# Designing an antibody Fv against a core-binding domain protein

The target is a core-binding (CB) domain-containing protein from Hyphomicrobiales.

Target sequence: MNQLATLSIYPAPVLVTAAGERAAYRFLEFFTAQIRNPNTRRAYAEAVGDFCSWMEARGLPSIAAVGSIHIAAYVEELGHTHSAPTVKQRLAAIRMMFN

Starting Fv, numbered sequentially along each chain: VH: QVQLQQSGADLVRPGASVKLSCTASGFTFTFLLIHWVKQRPEQGLEWIGRILLAFGVAKYAPKFQDKATLTADTSSNTAYLQLSSLTSEDTAVYYCGRLPNPGSWGQGTTLTVSS VL: DIVMTQSQKLMSTSVGDRVSITCKASQIVKDAVAWYQQKPGQSPKPLIYLTSKRDTGVPDRFTGSGSGTDFTLTINNVQSDDLADYFCLQHNIKPDTFGAGTKLELK

Folding the sequences together gives this model.
């Protein structure tokens, strides 16, 4: 099972599928077990949705294709349009997509 | 190889509401965005909005904010498009789809609003 | 909203020809430009994403190019199966917007 993180080259569909399923299970587990405040859950869900739209615009078909360079670029873009506390919150949500 | 299966054609009266469905199969992705597009011959393709299937969080094109409501049922991997206060302008084919990589679209649902 | 203009509504061609279909954005956009093929009674089929990358199974006679405001879908060695409507899409800036389409037909 491939992981998180810094891999920039993937064997094609098998690794993408496996990583996507694992990441989805981790995020659902975090979402249901760790975040009890409904406003925080909504903010995290919105952060994930916006990041997925950003992935589409960059031709990234799943989170398995996302490397550290993509995360760094997205965080820099957020810093231009959002406050530092908002950027930190969005980054926390995004990090959980990969843990 | 995500496949999107849409609900069948519908004939409704003006002023009513309708709820169209789009079921994803092939893979189960918590992070799957489902887009909705309206097509009329004179107006072409119009993006309605998108929804993150697992969490039901949506964004809309401004012109559809008061017409369309996007919802999701994660247990069935189904996205819904609800259209309210129907008029003849809502007569169209409605597509759900993934944009653009990897692209796939449902077969379309023809909605006819007959006055 | 960004307007995507396909100035050629109808293009006539012959099998074997090279055809270029243009799409112009009302302001500078980045690489998130896609092209779709649609035949009567069918849903749009993805062809090109990220301006120039072919979707899975798309023949290499379909190529995309462009930047800024000007984008082009080129079909080399046109086949009878390529006769369809072609639409561009930008999804750089919300809302996502489509061109009005270009119909490709035989002379």
């Amino acid at each position: 099972m491939n992981q998180l993180a810094t891999l920039s080259i993937y064997p094609a569909p098998v690794l993408v599928t496996a990583a996507g399923e694992r990441a989805a299970y981790r995020f659902l587990e975090f979402f249901t077990a760790q975040i009890r405040n409904p406003n925080t859950r909504r903010a995290y869900a919105e952060a994930v949705g916006d990041f997925c739209s950003w992935m589409e615009a960059r031709g990234l078909p799943s989170i398995a294709a996302v490397g550290s360079i993509h995360i760094a670029a997205y965080v820099e873009e957020l810093g231009h349009t959002h406050s530092a506390p908002t950027v930190k919150q969005r980054l926390a949500a995004i990090r959980m997509m990969f843990n | 190889q995500v496949q999107l299966q849409q609900s069948g054609a519908d004939l409704v009266r003006p002023g009513a509401s309708v709820k169209l469905s789009c079921t994803a199969s092939g893979f189960t992705f918590t992070f799957l965005l489902i887009h909705w597009v309206k097509q009329r011959p004179e107006q072409g393709l119009e993006w309605i909005g998108r929804i993150l299937l697992a969490f039901g969080v949506a964004k809309y094109a401004p012109k559809f904010q008061d017409k369309a409501t996007l919802t999701a049922d994660t247990s069935s991997n189904t996205a819904y498009l609800q259209l309210s206060s129907l008029t003849s302008e809502d007569t169209a084919v409605y597509y759900c789809g993934r944009l653009p990589n990897p692209g796939s679209w449902g077969q379309g649902t023809t909605l006819t609003v007959s006055s | 909203d960004i307007v995507m203009t396909q100035s050629q509504k109808l293009m006539s061609t012959s099998v074997g020809d090279r055809v270029s279909i243009t799409c112009k954005a009302s302001q500078i956009v980045k690489d998130a430009v896609a092209w779709y093929q649609q035949k009567p009674g069918q849903s749009p089929k993805p062809l090109i994403y990220l301006t120039s990358k072919r979707d899975t199974g798309v023949p290499d006679r379909f190529t995309g190019s462009g930047s800024g405001t000007d984008f082009t879908l080129t079909i080399n060695n046109v086949q009878s199966d390529d006769l369809a409507d072609y639409f561009c899409l930008q999804h750089n800036i919300k809302p996502d917007t489509f061109g009005a389409g270009t119909k490709l037909e035989l002379k």

All structures and binding effects here are computed, and confirming them would take experiments.

## Trial 1: VH position 33

If VH leucine 33 were changed to serine, binding would probably be severely compromised. Leu33 rests against target Cys52, Ser53 and Glu56, whereas Ser33 only hydrogen-bonds to Glu56. The Fv shifts, and VH Arg50 loses its hold on target Gly49. The new polar contacts, including a VH Arg98 salt bridge to target Glu56, seem a poor exchange for leucine's packing. The starting Fv remains the working design.

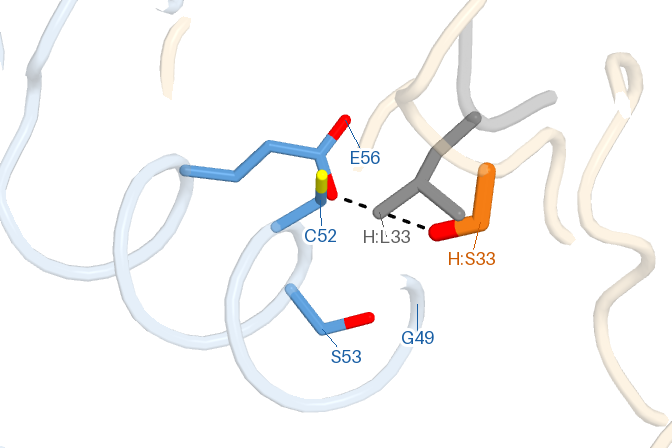
VH leucine 33 to serine, with the old side chain gray, the new one orange, and target Gly49, Cys52, Ser53 and Glu56 blue. Each close-up shows one of several predicted models, with close polar atoms joined by dashes; the description keeps to bonds found in a majority of the models.

## Trial 2: VH positions 31 and 101

The predicted effect on affinity of VH phenylalanine 31 to isoleucine with VH asparagine 101 to isoleucine is detrimental. VH Phe31 spans a hydrophobic patch of target Ala24, Phe27, Val48, Cys52, Ile63 and Met97, of which the smaller isoleucine keeps only Met97. VH Ile101 also gives up asparagine's hydrogen bond to the target Gly59 backbone, and the Fv moves. Either loss could matter, and neither mutation is kept.

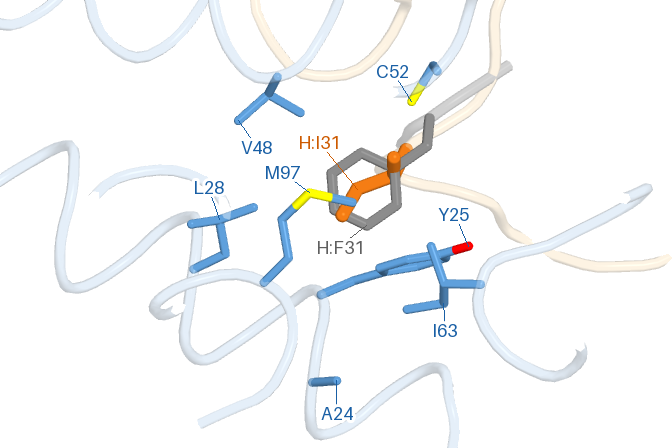
VH phenylalanine 31 to isoleucine, near target Ala24, Val48, Cys52, Ile63 and Met97.

## Trial 3: VH position 52

With VH leucine 52 mutated to tryptophan, predicted binding is greatly diminished. Leu52 touches target Val48, but the mutant cannot be placed reliably on the target, so its contacts are unknown. The indole may be too bulky here, and leucine stays.

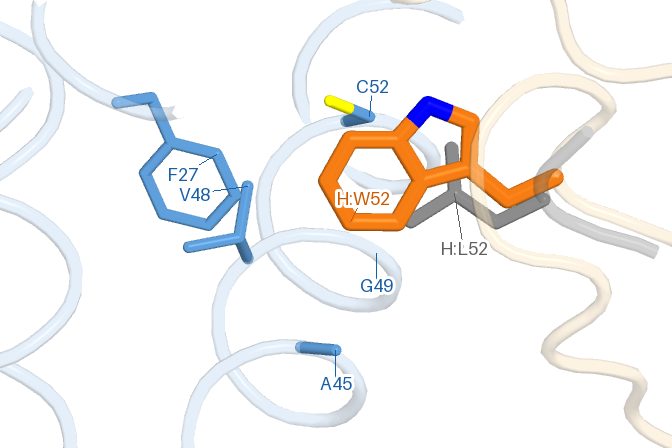
VH leucine 52 to tryptophan, near target Phe27, Ala45, Val48, Gly49 and Cys52.

## Trial 4: VH positions 31 and 33

Under VH phenylalanine 31 to isoleucine and VH leucine 33 to phenylalanine, computed affinity goes down sharply. Both original residues touch target Cys52, and no dependable binding arrangement emerges without them. A ring at position 33 apparently cannot make up for removing one at 31. The pair is discarded.

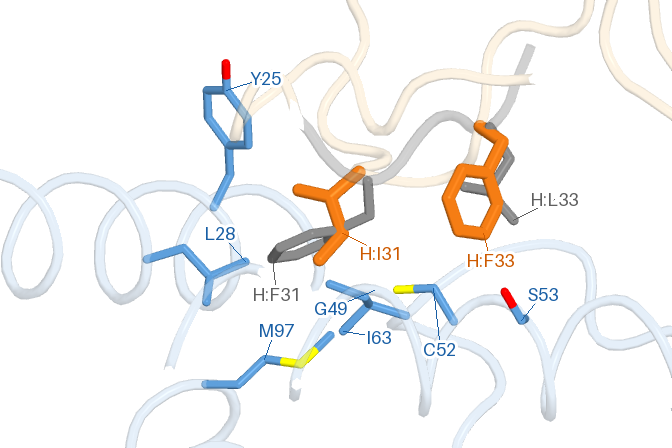
VH phenylalanine 31 to isoleucine and leucine 33 to phenylalanine, near target Cys52, Ser53, Ile63 and Met97.

## Trial 5: VH positions 55 and 102

If VH phenylalanine 55 were changed to leucine and VH proline 102 to phenylalanine, binding would probably be improved. Leu55 keeps target Phe27, Phe31 and Ala45 and trades Leu28 for Val48. Where proline meets only target Pro61, VH Phe102 also covers Gly59 and Leu60. The Fv resettles, bringing VH Phe29 onto target Ser62. Better hydrophobic fit at either site could be responsible, and both mutations enter the working design.

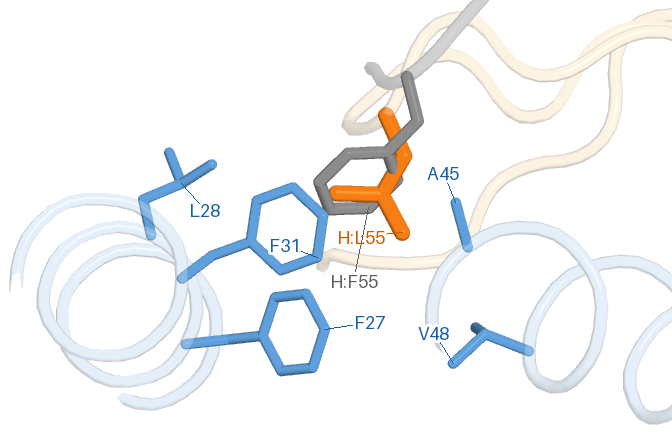
VH phenylalanine 55 to leucine, among target Phe27, Leu28, Phe31, Ala45 and Val48.

## Trial 6: VH position 52

In this new background, the expected effect of VH leucine 52 to tryptophan is strongly detrimental. Trp52 adds target Ala45 to leucine's contact with Val48, but VH Leu55 loses both and VH Val57 loses Ala45. The large ring appears to crowd out its neighbours, a cost that gains elsewhere do not cover. Leu52 is retained.

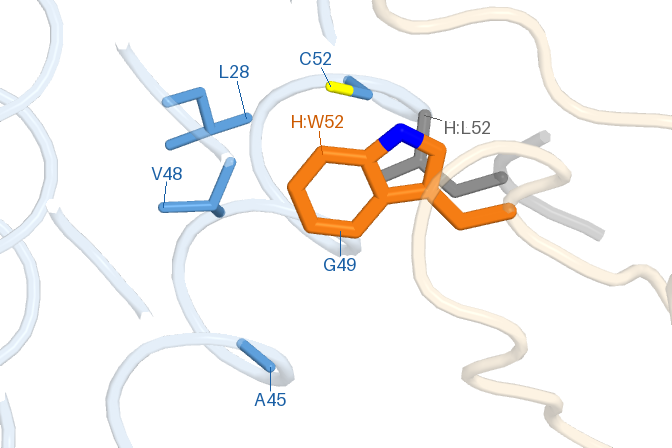
VH leucine 52 to tryptophan, beside target Leu28, Ala45, Val48, Gly49 and Cys52.

## Trial 7: VH position 54

With VH alanine 54 mutated to valine, modelled binding is enhanced. Alanine only grazes target Leu28, while valine sits against target Ala24 and Phe27. VH Thr30 now reaches that phenylalanine too. The two extra methyl groups plausibly fill spare room over a nonpolar surface. Val54 joins the working design.

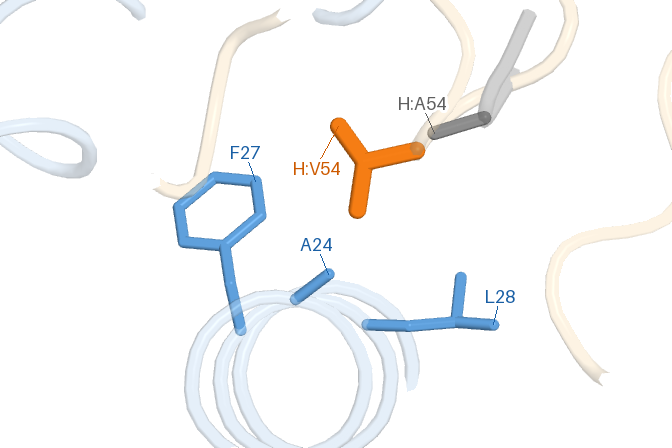
VH alanine 54 to valine, beside target Ala24, Phe27 and Leu28.

## Trial 8: VH positions 29 and 55

Under VH phenylalanine 29 to histidine and VH leucine 55 to threonine, predicted affinity goes down. His29 maintains the contact with target Ser62. Thr55, shorter and more polar than leucine, keeps target Ala45 but lets go of Phe27, Phe31 and Val48. That makes position 55 the likelier cause, although it is not tested alone. Both mutations are dropped.

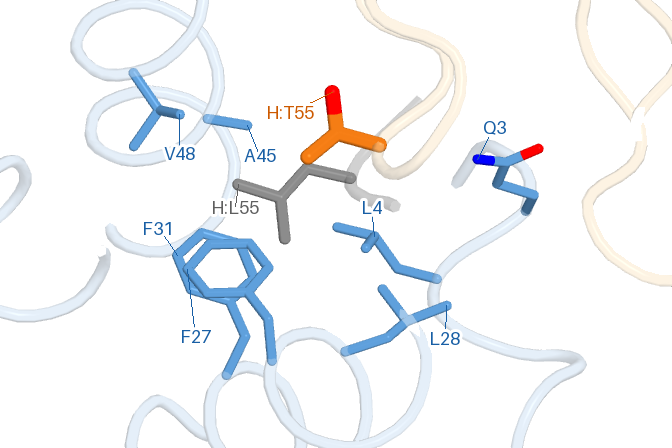
VH leucine 55 to threonine, near target Phe27, Leu28, Phe31, Ala45 and Val48.

## Trial 9: VH positions 100 and 102

If VH proline 100 were changed to isoleucine and VH phenylalanine 102 to tyrosine, binding would probably be about the same. Ile100 touches target Glu56 as proline does. Tyr102 loses steady contact with target Gly59, Leu60 and Pro61, while VH Asn101 picks up Gly59. The ring's packing on this loop may be dispensable, or the changes may offset each other. The working design is unchanged.

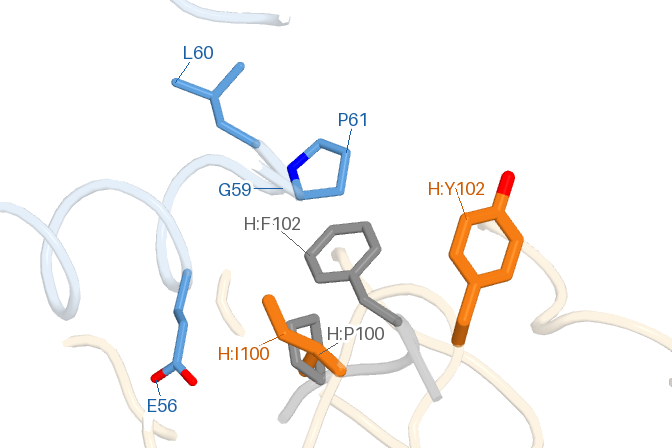
VH proline 100 to isoleucine and phenylalanine 102 to tyrosine, near target Glu56, Gly59, Leu60 and Pro61.

## Trial 10: VH position 59

For VH lysine 59 to tyrosine, no appreciable effect on affinity is expected. The salt bridge to target Asp50 disappears, and tyrosine finds no lasting partner. This bridge may add little because VH Arg50 also pairs with that aspartate. Lys59 stays.

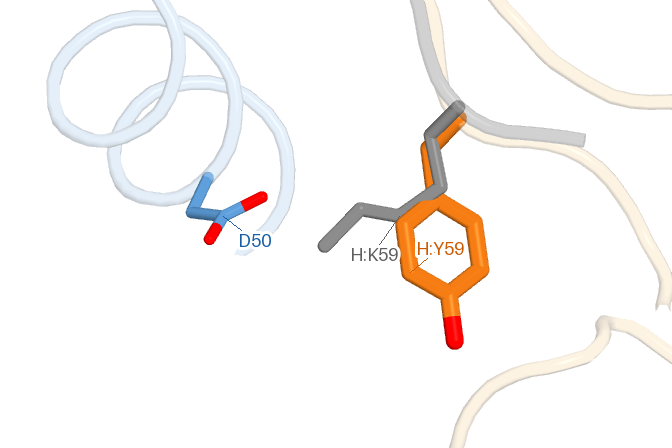
VH lysine 59 to tyrosine, near target Asp50.

## Trial 11: VL positions 31 and 94

With VL aspartate 31 mutated to asparagine and VL lysine 94 to glutamate, predicted binding is much diminished. Position 31 goes from no stable contact to brushing target Ala57. Glu94 hydrogen-bonds to target Ser53, which lysine only skims, but puts a negative charge near target Asp50. The Fv shifts, and VH Arg50 comes away from target Gly49. Charge repulsion is a plausible cause, and neither mutation is adopted.

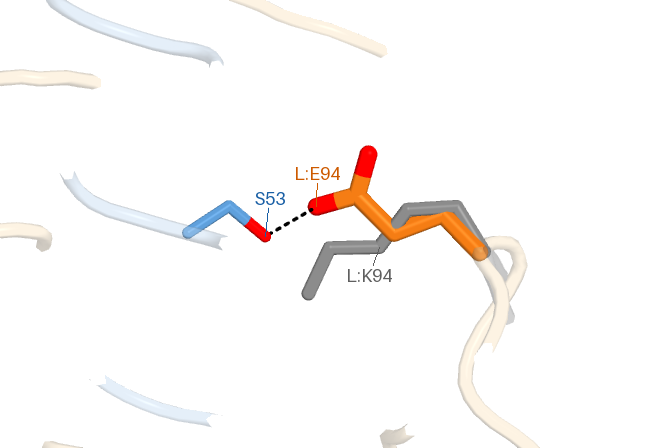
VL lysine 94 to glutamate, beside target Ser53.

## Trial 12: VH positions 29 and 57

Under VH phenylalanine 29 to aspartate and VH valine 57 to isoleucine, computed affinity goes up. Position 29 still meets target Ser62, and position 57 still lies on target Ala45 and Glu46, so the contacts do not explain the gain. Isoleucine may fit more snugly, or aspartate may better suit a polar setting. Both are carried into the working design.

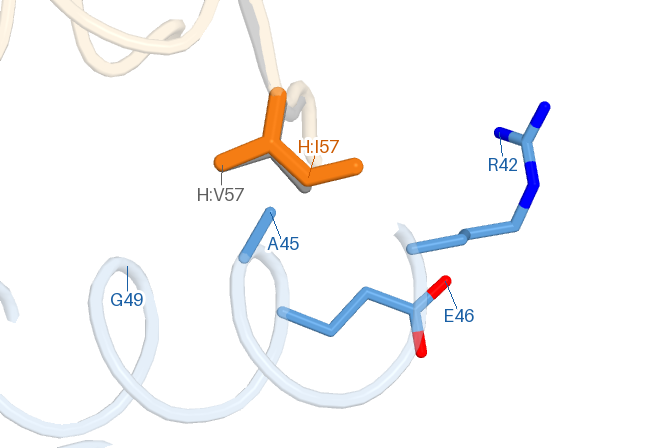
VH valine 57 to isoleucine, near target Arg42, Ala45, Glu46 and Gly49.

## Trial 13: VH position 29

If VH aspartate 29 were changed to glutamate, binding would probably be essentially untouched. The longer side chain keeps the charge and exchanges packing against target Ser62 for glancing contacts with Gly20, Pro61 and Ser62. VH Phe102 regains lapsed contacts with target Gly59 and Leu60, without evident net benefit. Asp29 remains.

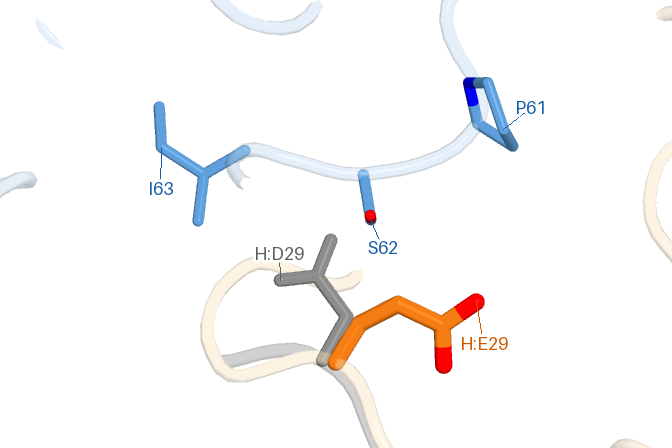
VH aspartate 29 to glutamate, near target Pro61, Ser62 and Ile63.

## Trial 14: VH position 30

The modelled effect on affinity of VH threonine 30 to leucine is detrimental. Both side chains touch target Ala23, Ala24 and Phe27. With leucine, however, VH Phe27 loses its backbone hydrogen bond to target Gly20 and its packing against target Glu21. The added bulk seems to push this part of CDR-H1 out of place, and Thr30 stays.

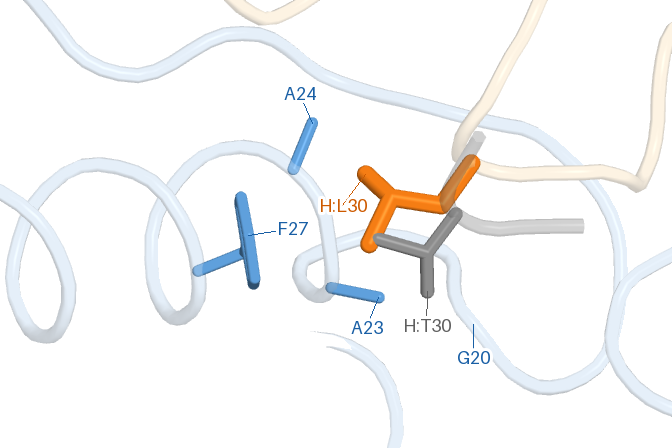
VH threonine 30 to leucine, beside target Gly20, Ala23, Ala24 and Phe27.

## Trial 15: VH position 31 and VL position 94

With VH phenylalanine 31 mutated to leucine and VL lysine 94 to glutamine, expected binding is severely diminished. Leu31 holds target Cys52 and Ile63 but loses Phe27, Val48 and Met97, and the backbone bond between VH Phe27 and target Gly20 breaks. VL Gln94 gains a hydrogen bond to target Ser53. Removing the ring looks the likelier cause, though the lost lysine may contribute. Neither mutation is kept.

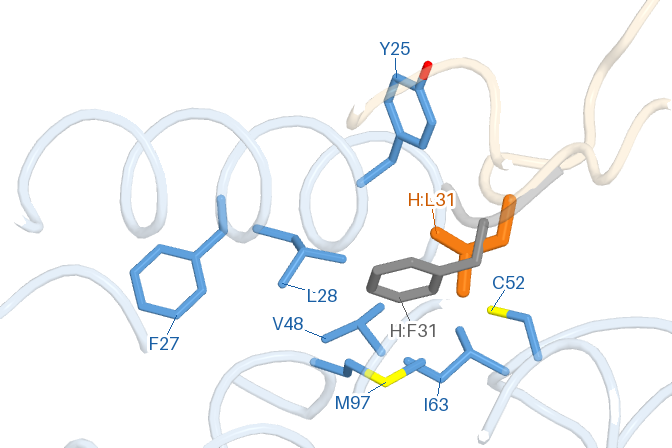
VH phenylalanine 31 to leucine, among target Phe27, Val48, Cys52, Ile63 and Met97.

## Trial 16: VH positions 27 and 55

Under VH phenylalanine 27 to tyrosine and VH leucine 55 to threonine, predicted affinity goes down steeply. Tyr27 leaves target Gly20 and Glu21, forfeiting the backbone bond, and only brushes target Thr17 and Ala18. VH Thr55 again retains just target Ala45. Disturbing two sites at once may explain the size of the drop. The working design stands.

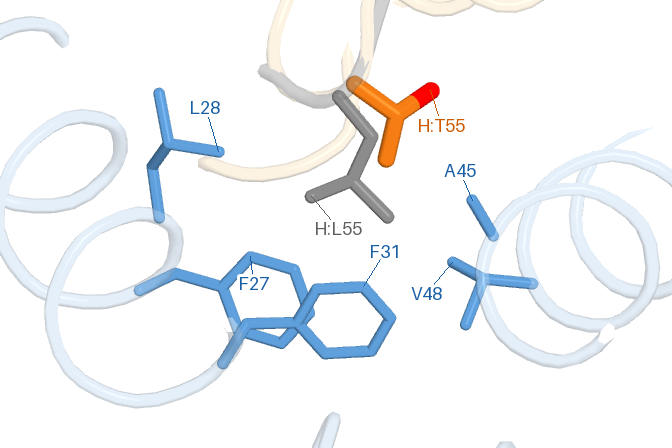
VH leucine 55 to threonine, beside target Phe27, Leu28, Phe31, Ala45 and Val48.

## Trial 17: VH positions 30 and 57

If VH threonine 30 were changed to phenylalanine and VH isoleucine 57 to lysine, binding would probably be badly compromised. Phe30 keeps target Ala23, Ala24 and Phe27, and Lys57 keeps target Ala45 and Glu46. As in trial 14, though, a larger residue 30 coincides with loss of the backbone bond from VH Phe27 to target Gly20. Placing a charge against target Ala45 may cost more. Both mutations are set aside.

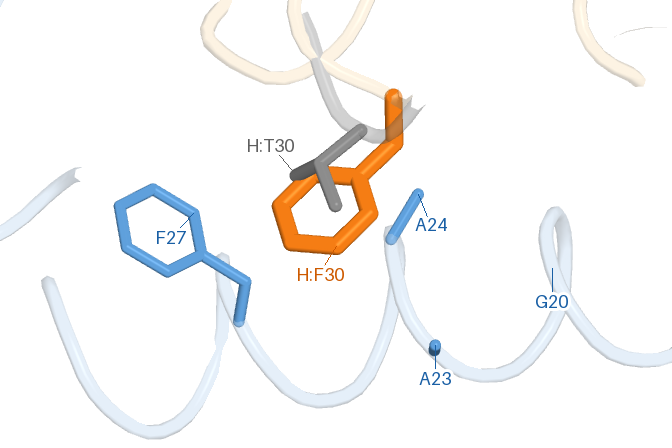
VH threonine 30 to phenylalanine, beside target Gly20, Ala23, Ala24 and Phe27.

## The final design

The best design comes from trial 12 and is predicted to bind far better than the start. It carries phenylalanine 29 to aspartate, alanine 54 to valine, phenylalanine 55 to leucine, valine 57 to isoleucine and proline 102 to phenylalanine, all in VH.

Final sequence: VH: QVQLQQSGADLVRPGASVKLSCTASGFTDTFLLIHWVKQRPEQGLEWIGRILLVLGIAKYAPKFQDKATLTADTSSNTAYLQLSSLTSEDTAVYYCGRLPNFGSWGQGTTLTVSS VL: DIVMTQSQKLMSTSVGDRVSITCKASQIVKDAVAWYQQKPGQSPKPLIYLTSKRDTGVPDRFTGSGSGTDFTLTINNVQSDDLADYFCLQHNIKPDTFGAGTKLELK

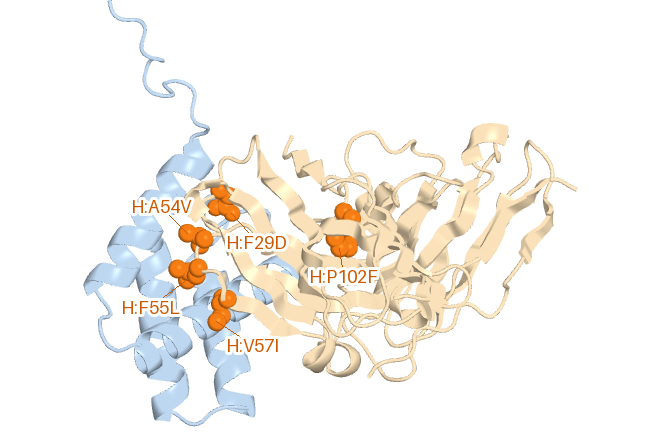
The final complex, with the target pale blue, the binder pale orange and side chains that differ from the start as orange spheres.

## What this target wants from a binder

The predictions favor closely sized hydrophobic side chains against the target's helices. VH Phe31 bridges target Phe27, Val48, Cys52, Ile63 and Met97, and every design replacing it fares worse, though always with a second mutation present. Beside it, aliphatic VH Leu52, Val54, Leu55 and Ile57 cover target Ala24, Phe27, Phe31, Ala45 and Val48, while VH Leu33 lies over target Cys52.

Polar contacts frame this patch: VH Arg50 engages target Gly49, Asp50 and Ser53, and VH His35 bonds to target Glu56, though neither is varied. A small VH Thr30 appears to protect the backbone bond from VH Phe27 to target Gly20. VH positions 59, 100 and 102 seem more tolerant, and 29 accepts either acidic residue.

The predictions argue against tryptophan at VH 52, serine at VH 33 and bulk at VH 30. Paired mutations also caution against threonine at VH 55 and a negative charge at VL 94, near target Asp50. Filling small nonpolar gaps is favored, provided the neighbouring contacts survive.